Side-chain edits to a minibinder against a bacterial dTTP/UTP pyrophosphatase

A phenylalanine stands out on a helical patch of this bacterial dTTP/UTP pyrophosphatase. Around it lie small alanines, a leucine and a methionine, along with polar residues that include a lysine and a glutamate. The binder that faces this patch is a helical minibinder of 64 residues. Its structures are computed rather than measured, so every effect on binding is a prediction.

Target sequence: MAQRIILASSSPRRRELLEQLGLQFEIYSPDIDESILPDEPVEQYVERLACAKADAVLARFPDAIVIAADTSLGVDGQILGKPESKAHAFAMWQQISGRKHDVFSGVCVRTKAEKYSIVVRTQVEFQALSLSDMECYWASGEPLGKAGAYAIQGIAARYIPRIEGSYSNVVGLPLHETVQLLQTVKALN

Starting binder sequence: MSPERRRRIDELIDEALSSAPSEALALEVVDLVLASDGATAEEFAYARERFEIRLREYERRAAQ

Co-folded model of the target and the binder:
Amino acid sequence: MAQRIILASSSPRRRELLEQLGLQFEIYSPDIDESILPDEPVEQYVERLACAKADAVLARFPDAIVIAADTSLGVDGQILGKPESKAHAFAMWQQISGRKHDVFSGVCVRTKAEKYSIVVRTQVEFQALSLSDMECYWASGEPLGKAGAYAIQGIAARYIPRIEGSYSNVVGLPLHETVQLLQTVKALN
Amino acid sequence: MSPERRRRIDELIDEALSSAPSEALALEVVDLVLASDGATAEEFAYARERFEIRLREYERRAAQ
């Protein structure tokens, strides 16, 4: 007896990642308040949002298994969002250039009876970015719509010598940990 | 220098001030974007003079 699985996200990257597992699932993106709370640590923020998304979808589909996630990039206590301009992208890149920064995802797997969540941290290292690097990367168009103004699965890979942690976490859904939560609720073997 | 170039440089300064976590980084971003856009010495000089003025305006708006 197959239970319906719902991904609480409209992110194409999360859909593609979850599809890699061979799961059948539906997509339903909840409308929740994603505002960060005063002085809220990034780890707590992503977990809270993942849980809130899962709860919202379960309220609509109470017999489903719900998978929800939220991903944020952090450096020096700052969250790096999507670029609103060339200046904004350059400012974010200056903060990560030649340094390591953290990518945090919260993941929540929710059923009527059970709620499990986890926070996954992956460290990403960037080479020092020259003006030429930043000019070329901005001109590519890839930074648009991407948190931290980069996508590790795209052109930005040329600037990233190493990561410590989960590649899929950096893309937007930590598959290893997501599978563990799904196994815990017996949605996957 | 044209009024359009002045407006664009003023906008760049405002974008940098709202995007960067510090005055120092905001100024670096202005310099980098101007260099990326091939700005003239006159345009750099204008940006330097305007940065301080717009920084004070930004600080006043951020204060309650």

In the starting model, the binder's second helix lays L25, V29, L32, V33, S36 and D37 along the patch around target F90. Binder S19, in the first helix, and P21, in the connecting loop, also touch the target. Each variant makes a single edit to the parent, meaning the best design so far, and edits always name binder residues.

L32Y replaces a second-helix leucine that rests against target F90, Q94, L131 and M134. The variant's predicted binding underperforms the parent's. No reliable bound arrangement emerges, so the tyrosine's contacts are unknown. A long, rigid ring probably fits poorly in the space that leucine occupies.

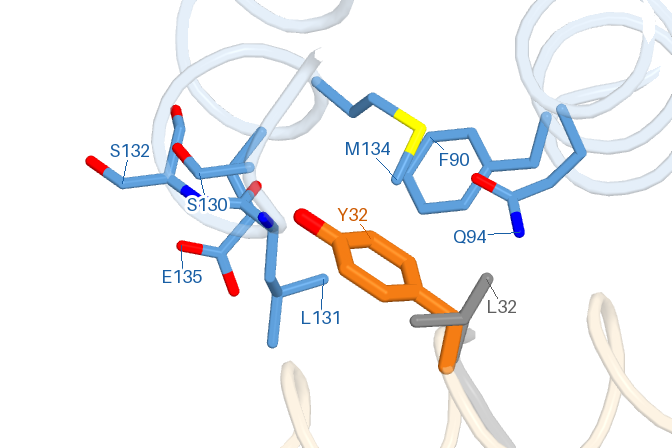
L32Y laid onto the parent's pose near target F90, Q94, L131 and M134, with the old side chain gray, the new one orange and target residues blue. The close-ups each come from a single predicted structure, whose polar contacts are dashed; a bond that most other predictions lack is treated as absent in the text.

A35G removes the methyl group of a second-helix alanine that only grazes target L131 and E135. If tested, it should come out behind the parent. The model cannot place this variant on the target with confidence. Since the alanine makes so little contact, the likelier cost is to the helix itself, which glycine tends to loosen.

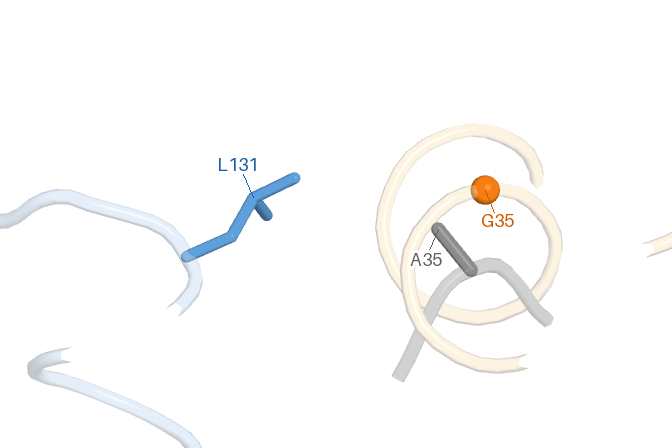
A35G beside target L131.

E15D shortens an acidic side chain in the first helix, where the glutamate brushes target S85 and A87. The edit strongly favors predicted binding and is carried forward. The aspartate touches the same residues just as lightly, so the contacts do not explain the gain.

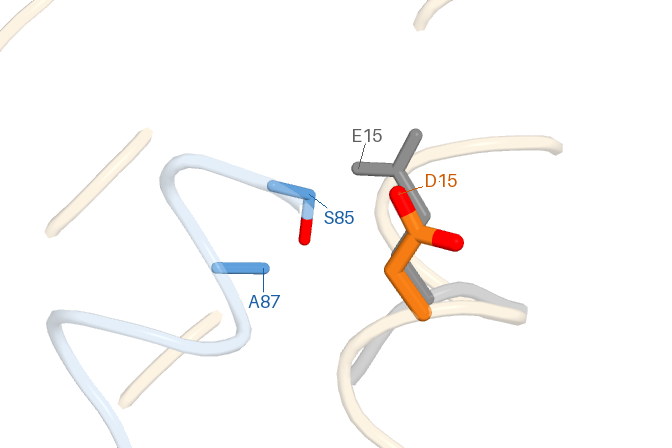
E15D with target S85 and A87.

D37Q exchanges the aspartate that forms a salt bridge with target K86, near the end of the second helix, for a neutral amide. The predicted outcome is a large loss of affinity. The variant has no dependable docked structure. Glutamine can form hydrogen bonds but cannot balance a lysine's positive charge, which suggests that the charge matters here.

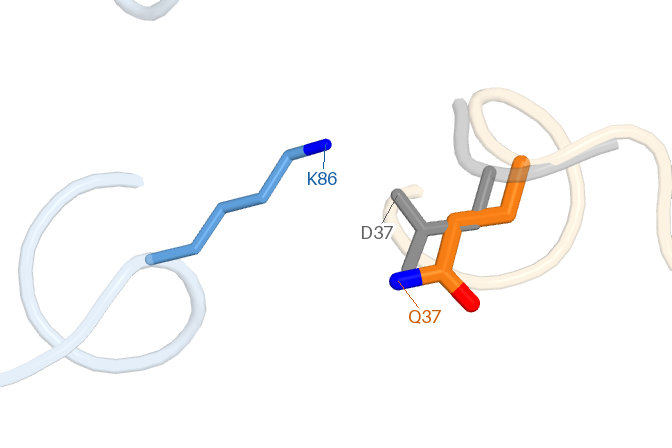
D37Q overlaid on the parent's pose, next to target K86.

L32R puts arginine in place of the leucine seated among target F90, Q94, L131 and M134. Relative to the parent, it is expected to be highly detrimental to binding. Where the binder would sit becomes uncertain. The likely difficulty is that a long, charged side chain must give up water to lie among mostly nonpolar neighbors.

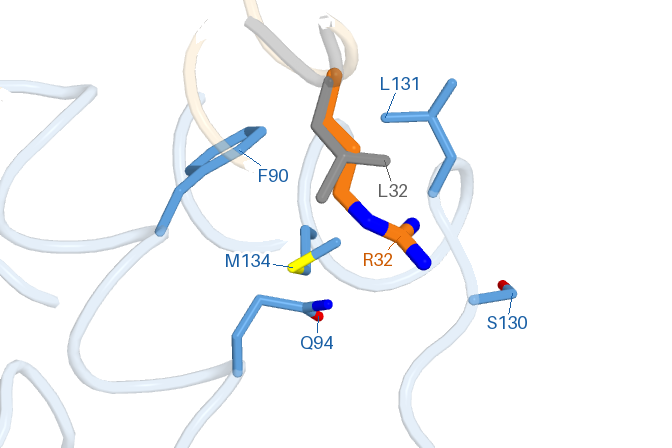
L32R on the parent's pose, among target F90, Q94, L131 and M134.

V29M lengthens the second-helix residue that lies against target A87, F90 and A91. In predicted binding, the variant falls far short of the parent. Modeling yields no convincing complex. The target's alanines probably let the helices approach closely, leaving room for a compact valine but not for methionine, although both are hydrophobic.

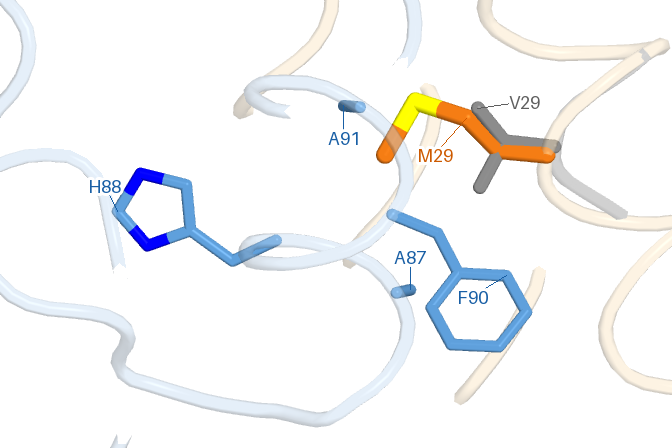
V29M superimposed on the parent's pose, with target A87, H88, F90 and A91.

E28R reverses the charge of a second-helix glutamate that hydrogen-bonds to target Q94. In a test, it would be expected to come out ahead, and it becomes the parent. The arginine also hydrogen-bonds to Q94, whose amide can serve as either donor or acceptor. With the partner unchanged, the contacts give no clear reason for the gain, though arginine's reach or a better charge balance on this acidic helix may contribute.

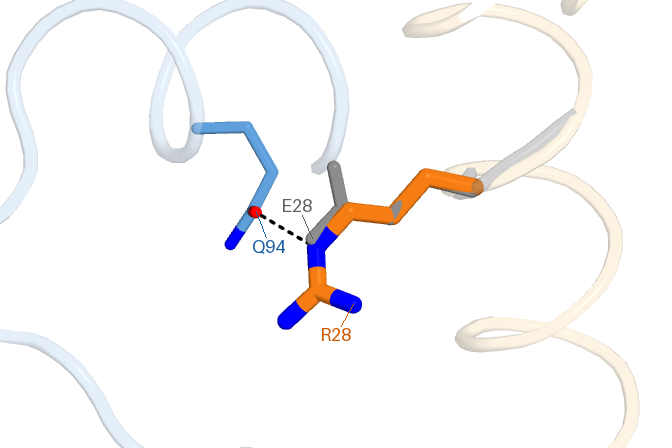
E28R and target Q94.

V29T swaps a methyl for a hydroxyl on the valine facing target A87, F90 and A91. The edit strongly disfavors binding in the prediction. Threonine keeps only the contact with A87, and binder L32 also loses its contact with target M134. Because threonine is close to valine in size, polarity is the likely problem. Taken with V29M, this suggests that the position needs to be both compact and nonpolar.

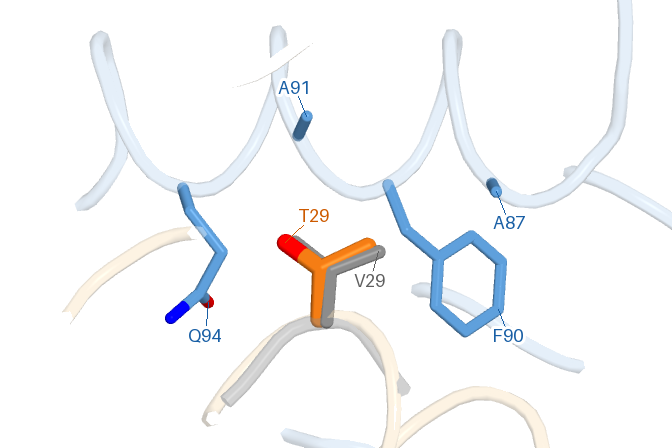
V29T opposite target A87, F90, A91 and Q94.

P21T changes the loop proline that leans on target Q95. The computed result is a loss of affinity. The threonine meets target Q78 instead, and binder V33 no longer touches target A87. Proline restricts the backbone, so its removal may let the loop shift and alter how the second helix sits.

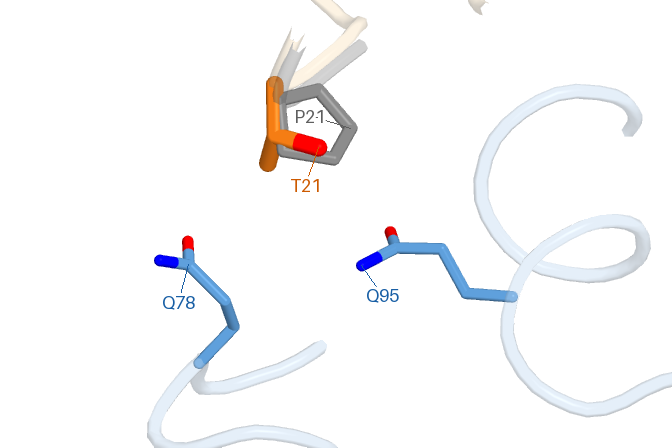
P21T with target Q78 and Q95.

L25I substitutes an isomer for the leucine that lies across target Q94 and Q95, early in the second helix. It is predicted to be very harmful to binding compared with the parent. Isoleucine only skims target A91, Q94 and Q95, and farther along the helix binder S36 loses contact with target F90. Moving the branch closer to the backbone seems to take bulk away from where it meets the glutamines, so similar hydrophobicity is not enough.

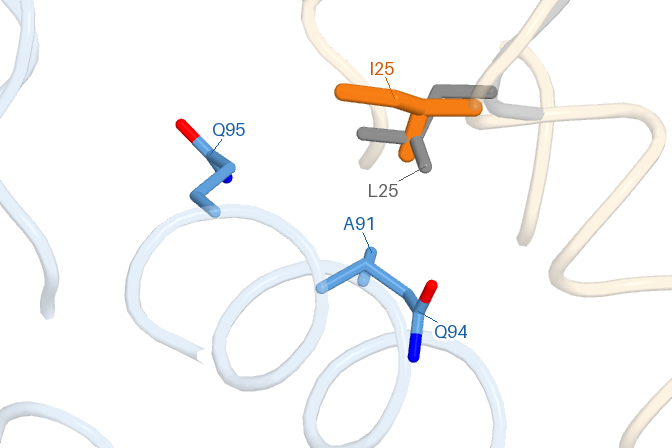
L25I near target A91, Q94 and Q95.

D37E adds a methylene to the acid paired with target K86. The variant's modeled binding outperforms the parent's, and the edit is kept alongside E15D+E28R. Glutamate preserves the salt bridge, while the hydrogen bond from binder R28 to target Q94 disappears. The longer side chain may reach the lysine more comfortably. Glutamine is about as long and fares much worse in an earlier parent, which points to charge as the requirement and length as a refinement.

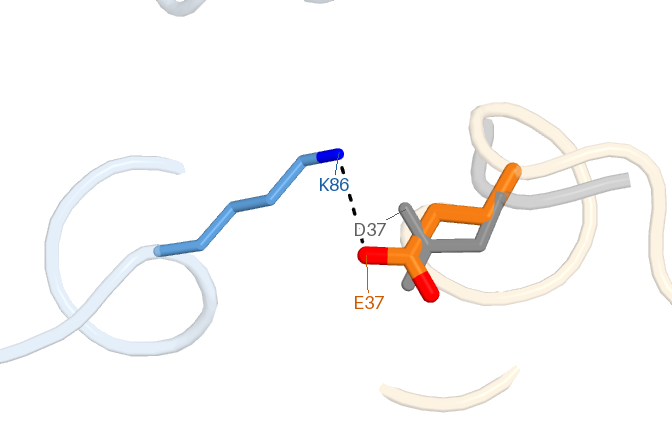
D37E beside target K86.

S36Y places an aromatic ring at the second-helix serine, which in this parent hydrogen-bonds to target K86 and sits against F90 and E135. If tested, it should finish far behind the parent. The model settles on no trustworthy placement. Tyrosine is probably too large for this spot, and its hydroxyl lies too far from the backbone to stand in for serine's.

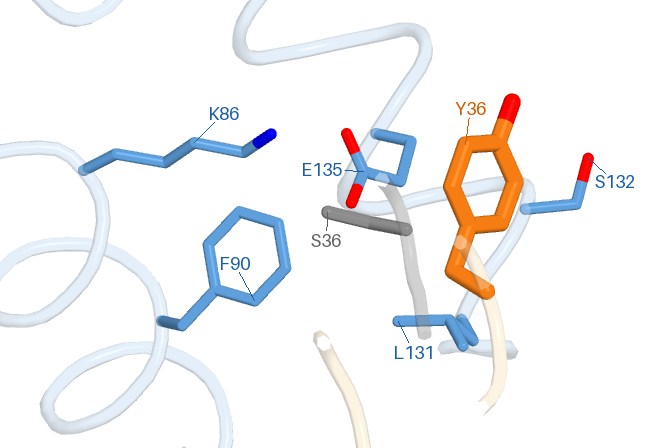
S36Y among target K86, F90, L131, S132 and E135.

L32Q brings a neutral amide to the leucine position that contacts target F90, Q94, L131 and M134. The edit weighs heavily against predicted binding. No well-defined bound structure results. Glutamine is uncharged and near leucine in size, so the loss of nonpolar surface is the likely cause. Together with tyrosine and arginine, it suggests a preference for a medium-sized aliphatic side chain.

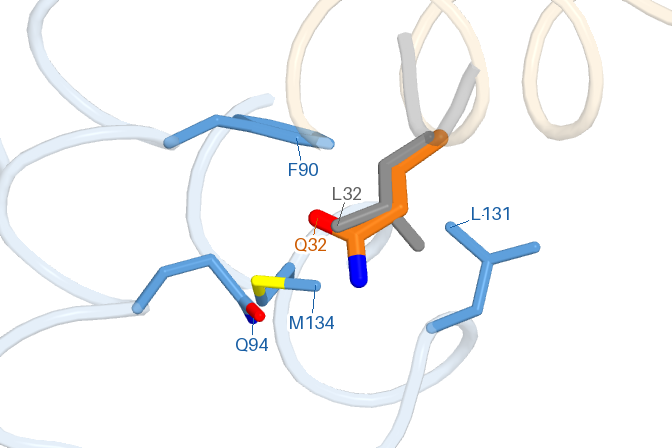
L32Q placed on the parent's pose, with target F90, Q94, L131 and M134.

D15E restores the starting glutamate in the first helix, where the aspartate now rests on target S85. The predicted outcome is essentially no change in affinity, and the parent keeps D15. Glutamate also rests on S85, and binder R28 regains its hydrogen bond to target Q94. The large advantage of E15D therefore does not reappear in a design carrying E28R+D37E. It may depend on the rest of the sequence, and it is weak grounds for a general rule.

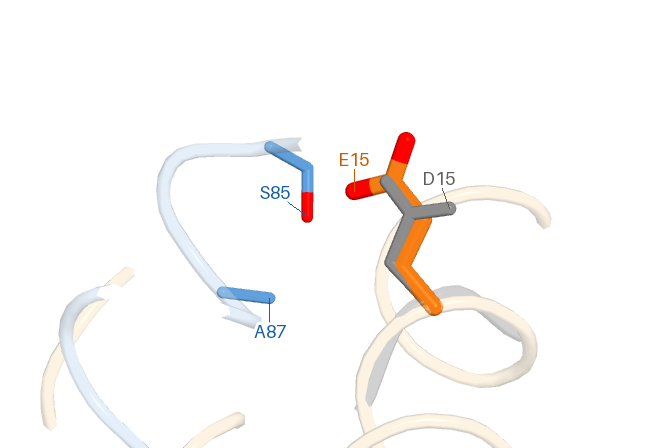
D15E near target S85 and A87.

S19H enlarges the first-helix serine that touches target H88. Relative to the parent, it is expected to be neutral for binding, and the serine stays. Histidine keeps the H88 contact and reaches target E84, while binder D15 gains a hydrogen bond to target S85 and a contact with A87. The added contacts may be offset by the cost of accommodating the ring.

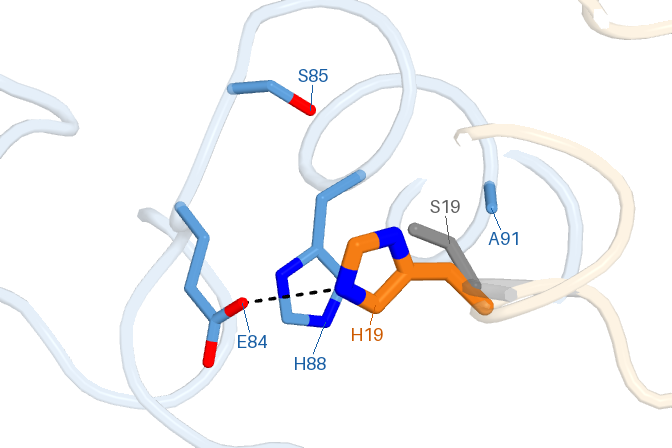
S19H with target E84, S85, H88 and A91.

R5I replaces an arginine early in the first helix that has no consistent contact with the target. The variant's predicted binding surpasses the parent's, and the edit is carried forward. Isoleucine makes no lasting contact either, so the interface does not explain the result. One possibility is that removing a charge from a run of arginines eases repulsion within the binder.

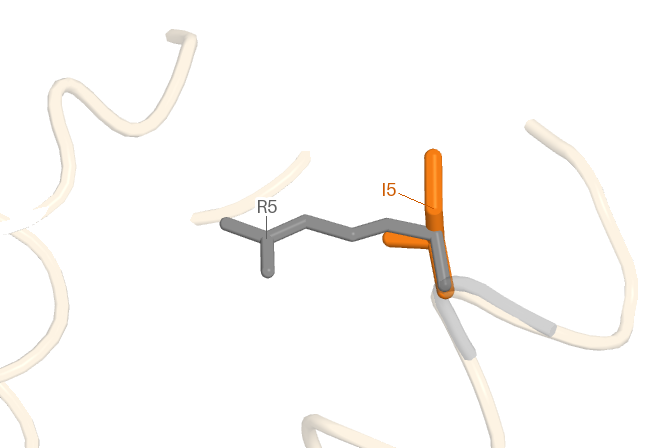
R5I, with no target residue close enough to draw.

S19I puts a branched hydrocarbon in place of the serine beside target H88. If tested, it should trail the parent by a wide margin. Isoleucine touches target A87, H88 and A91, and other contacts rearrange. Binder D15 trades packing against target S85 for a hydrogen bond, binder R28 comes to rest on target Q94, and binder V33 shifts from target K86 to A87. Histidine is tolerated here, so size alone is an unlikely cause. Branching next to the backbone may instead push the binder into a poorer fit.

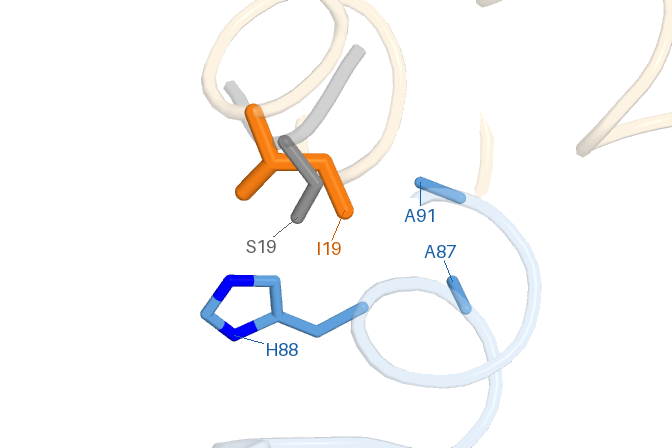
S19I facing target A87, H88 and A91.

The best design overall carries R5I+E15D+E28R+D37E, and its predicted binding is far better than that of the start. Its interface is modeled with confidence.

Final binder sequence: MSPEIRRRIDELIDDALSSAPSEALALRVVDLVLASEGATAEEFAYARERFEIRLREYERRAAQ

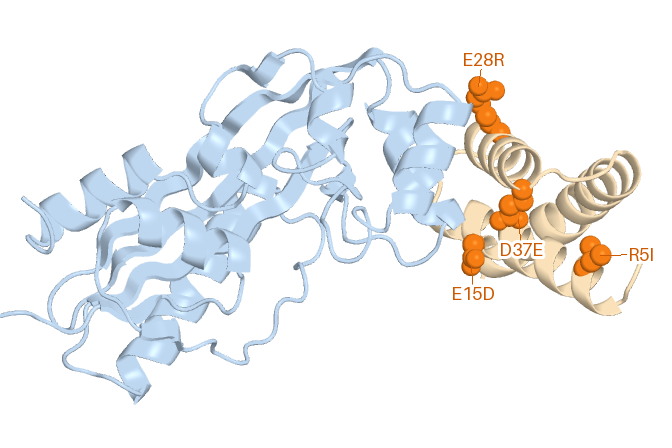
The whole final complex, with the target pale blue, the binder pale orange and the side chains that differ from the start as orange spheres.

The predictions favor a binder helix with closely fitted nonpolar side chains around target F90. That means a compact valine at binder position 29 against target A87, F90 and A91, a leucine at 32 against F90, Q94, L131 and M134, and a leucine at 25 across Q94 and Q95. Binder V33 also lies against target K86 and F90, though no variant tests it. At the end of the helix, target K86 is best served by a small hydrogen-bonding serine at 36 and an acid at 37, preferably glutamate.

Around this core, the predictions favor keeping binder P21 and A35, probably for the shape they give the backbone. They also favor arginine at 28 and isoleucine at 5, for reasons the contacts leave open. Position 15 accepts either acid in the later parent, and position 19 accepts serine or histidine. The changes to avoid are polar or oversized side chains at 29 and 32, a bulky ring at 36, loss of the charge at 37, and isoleucine at 19 or 25.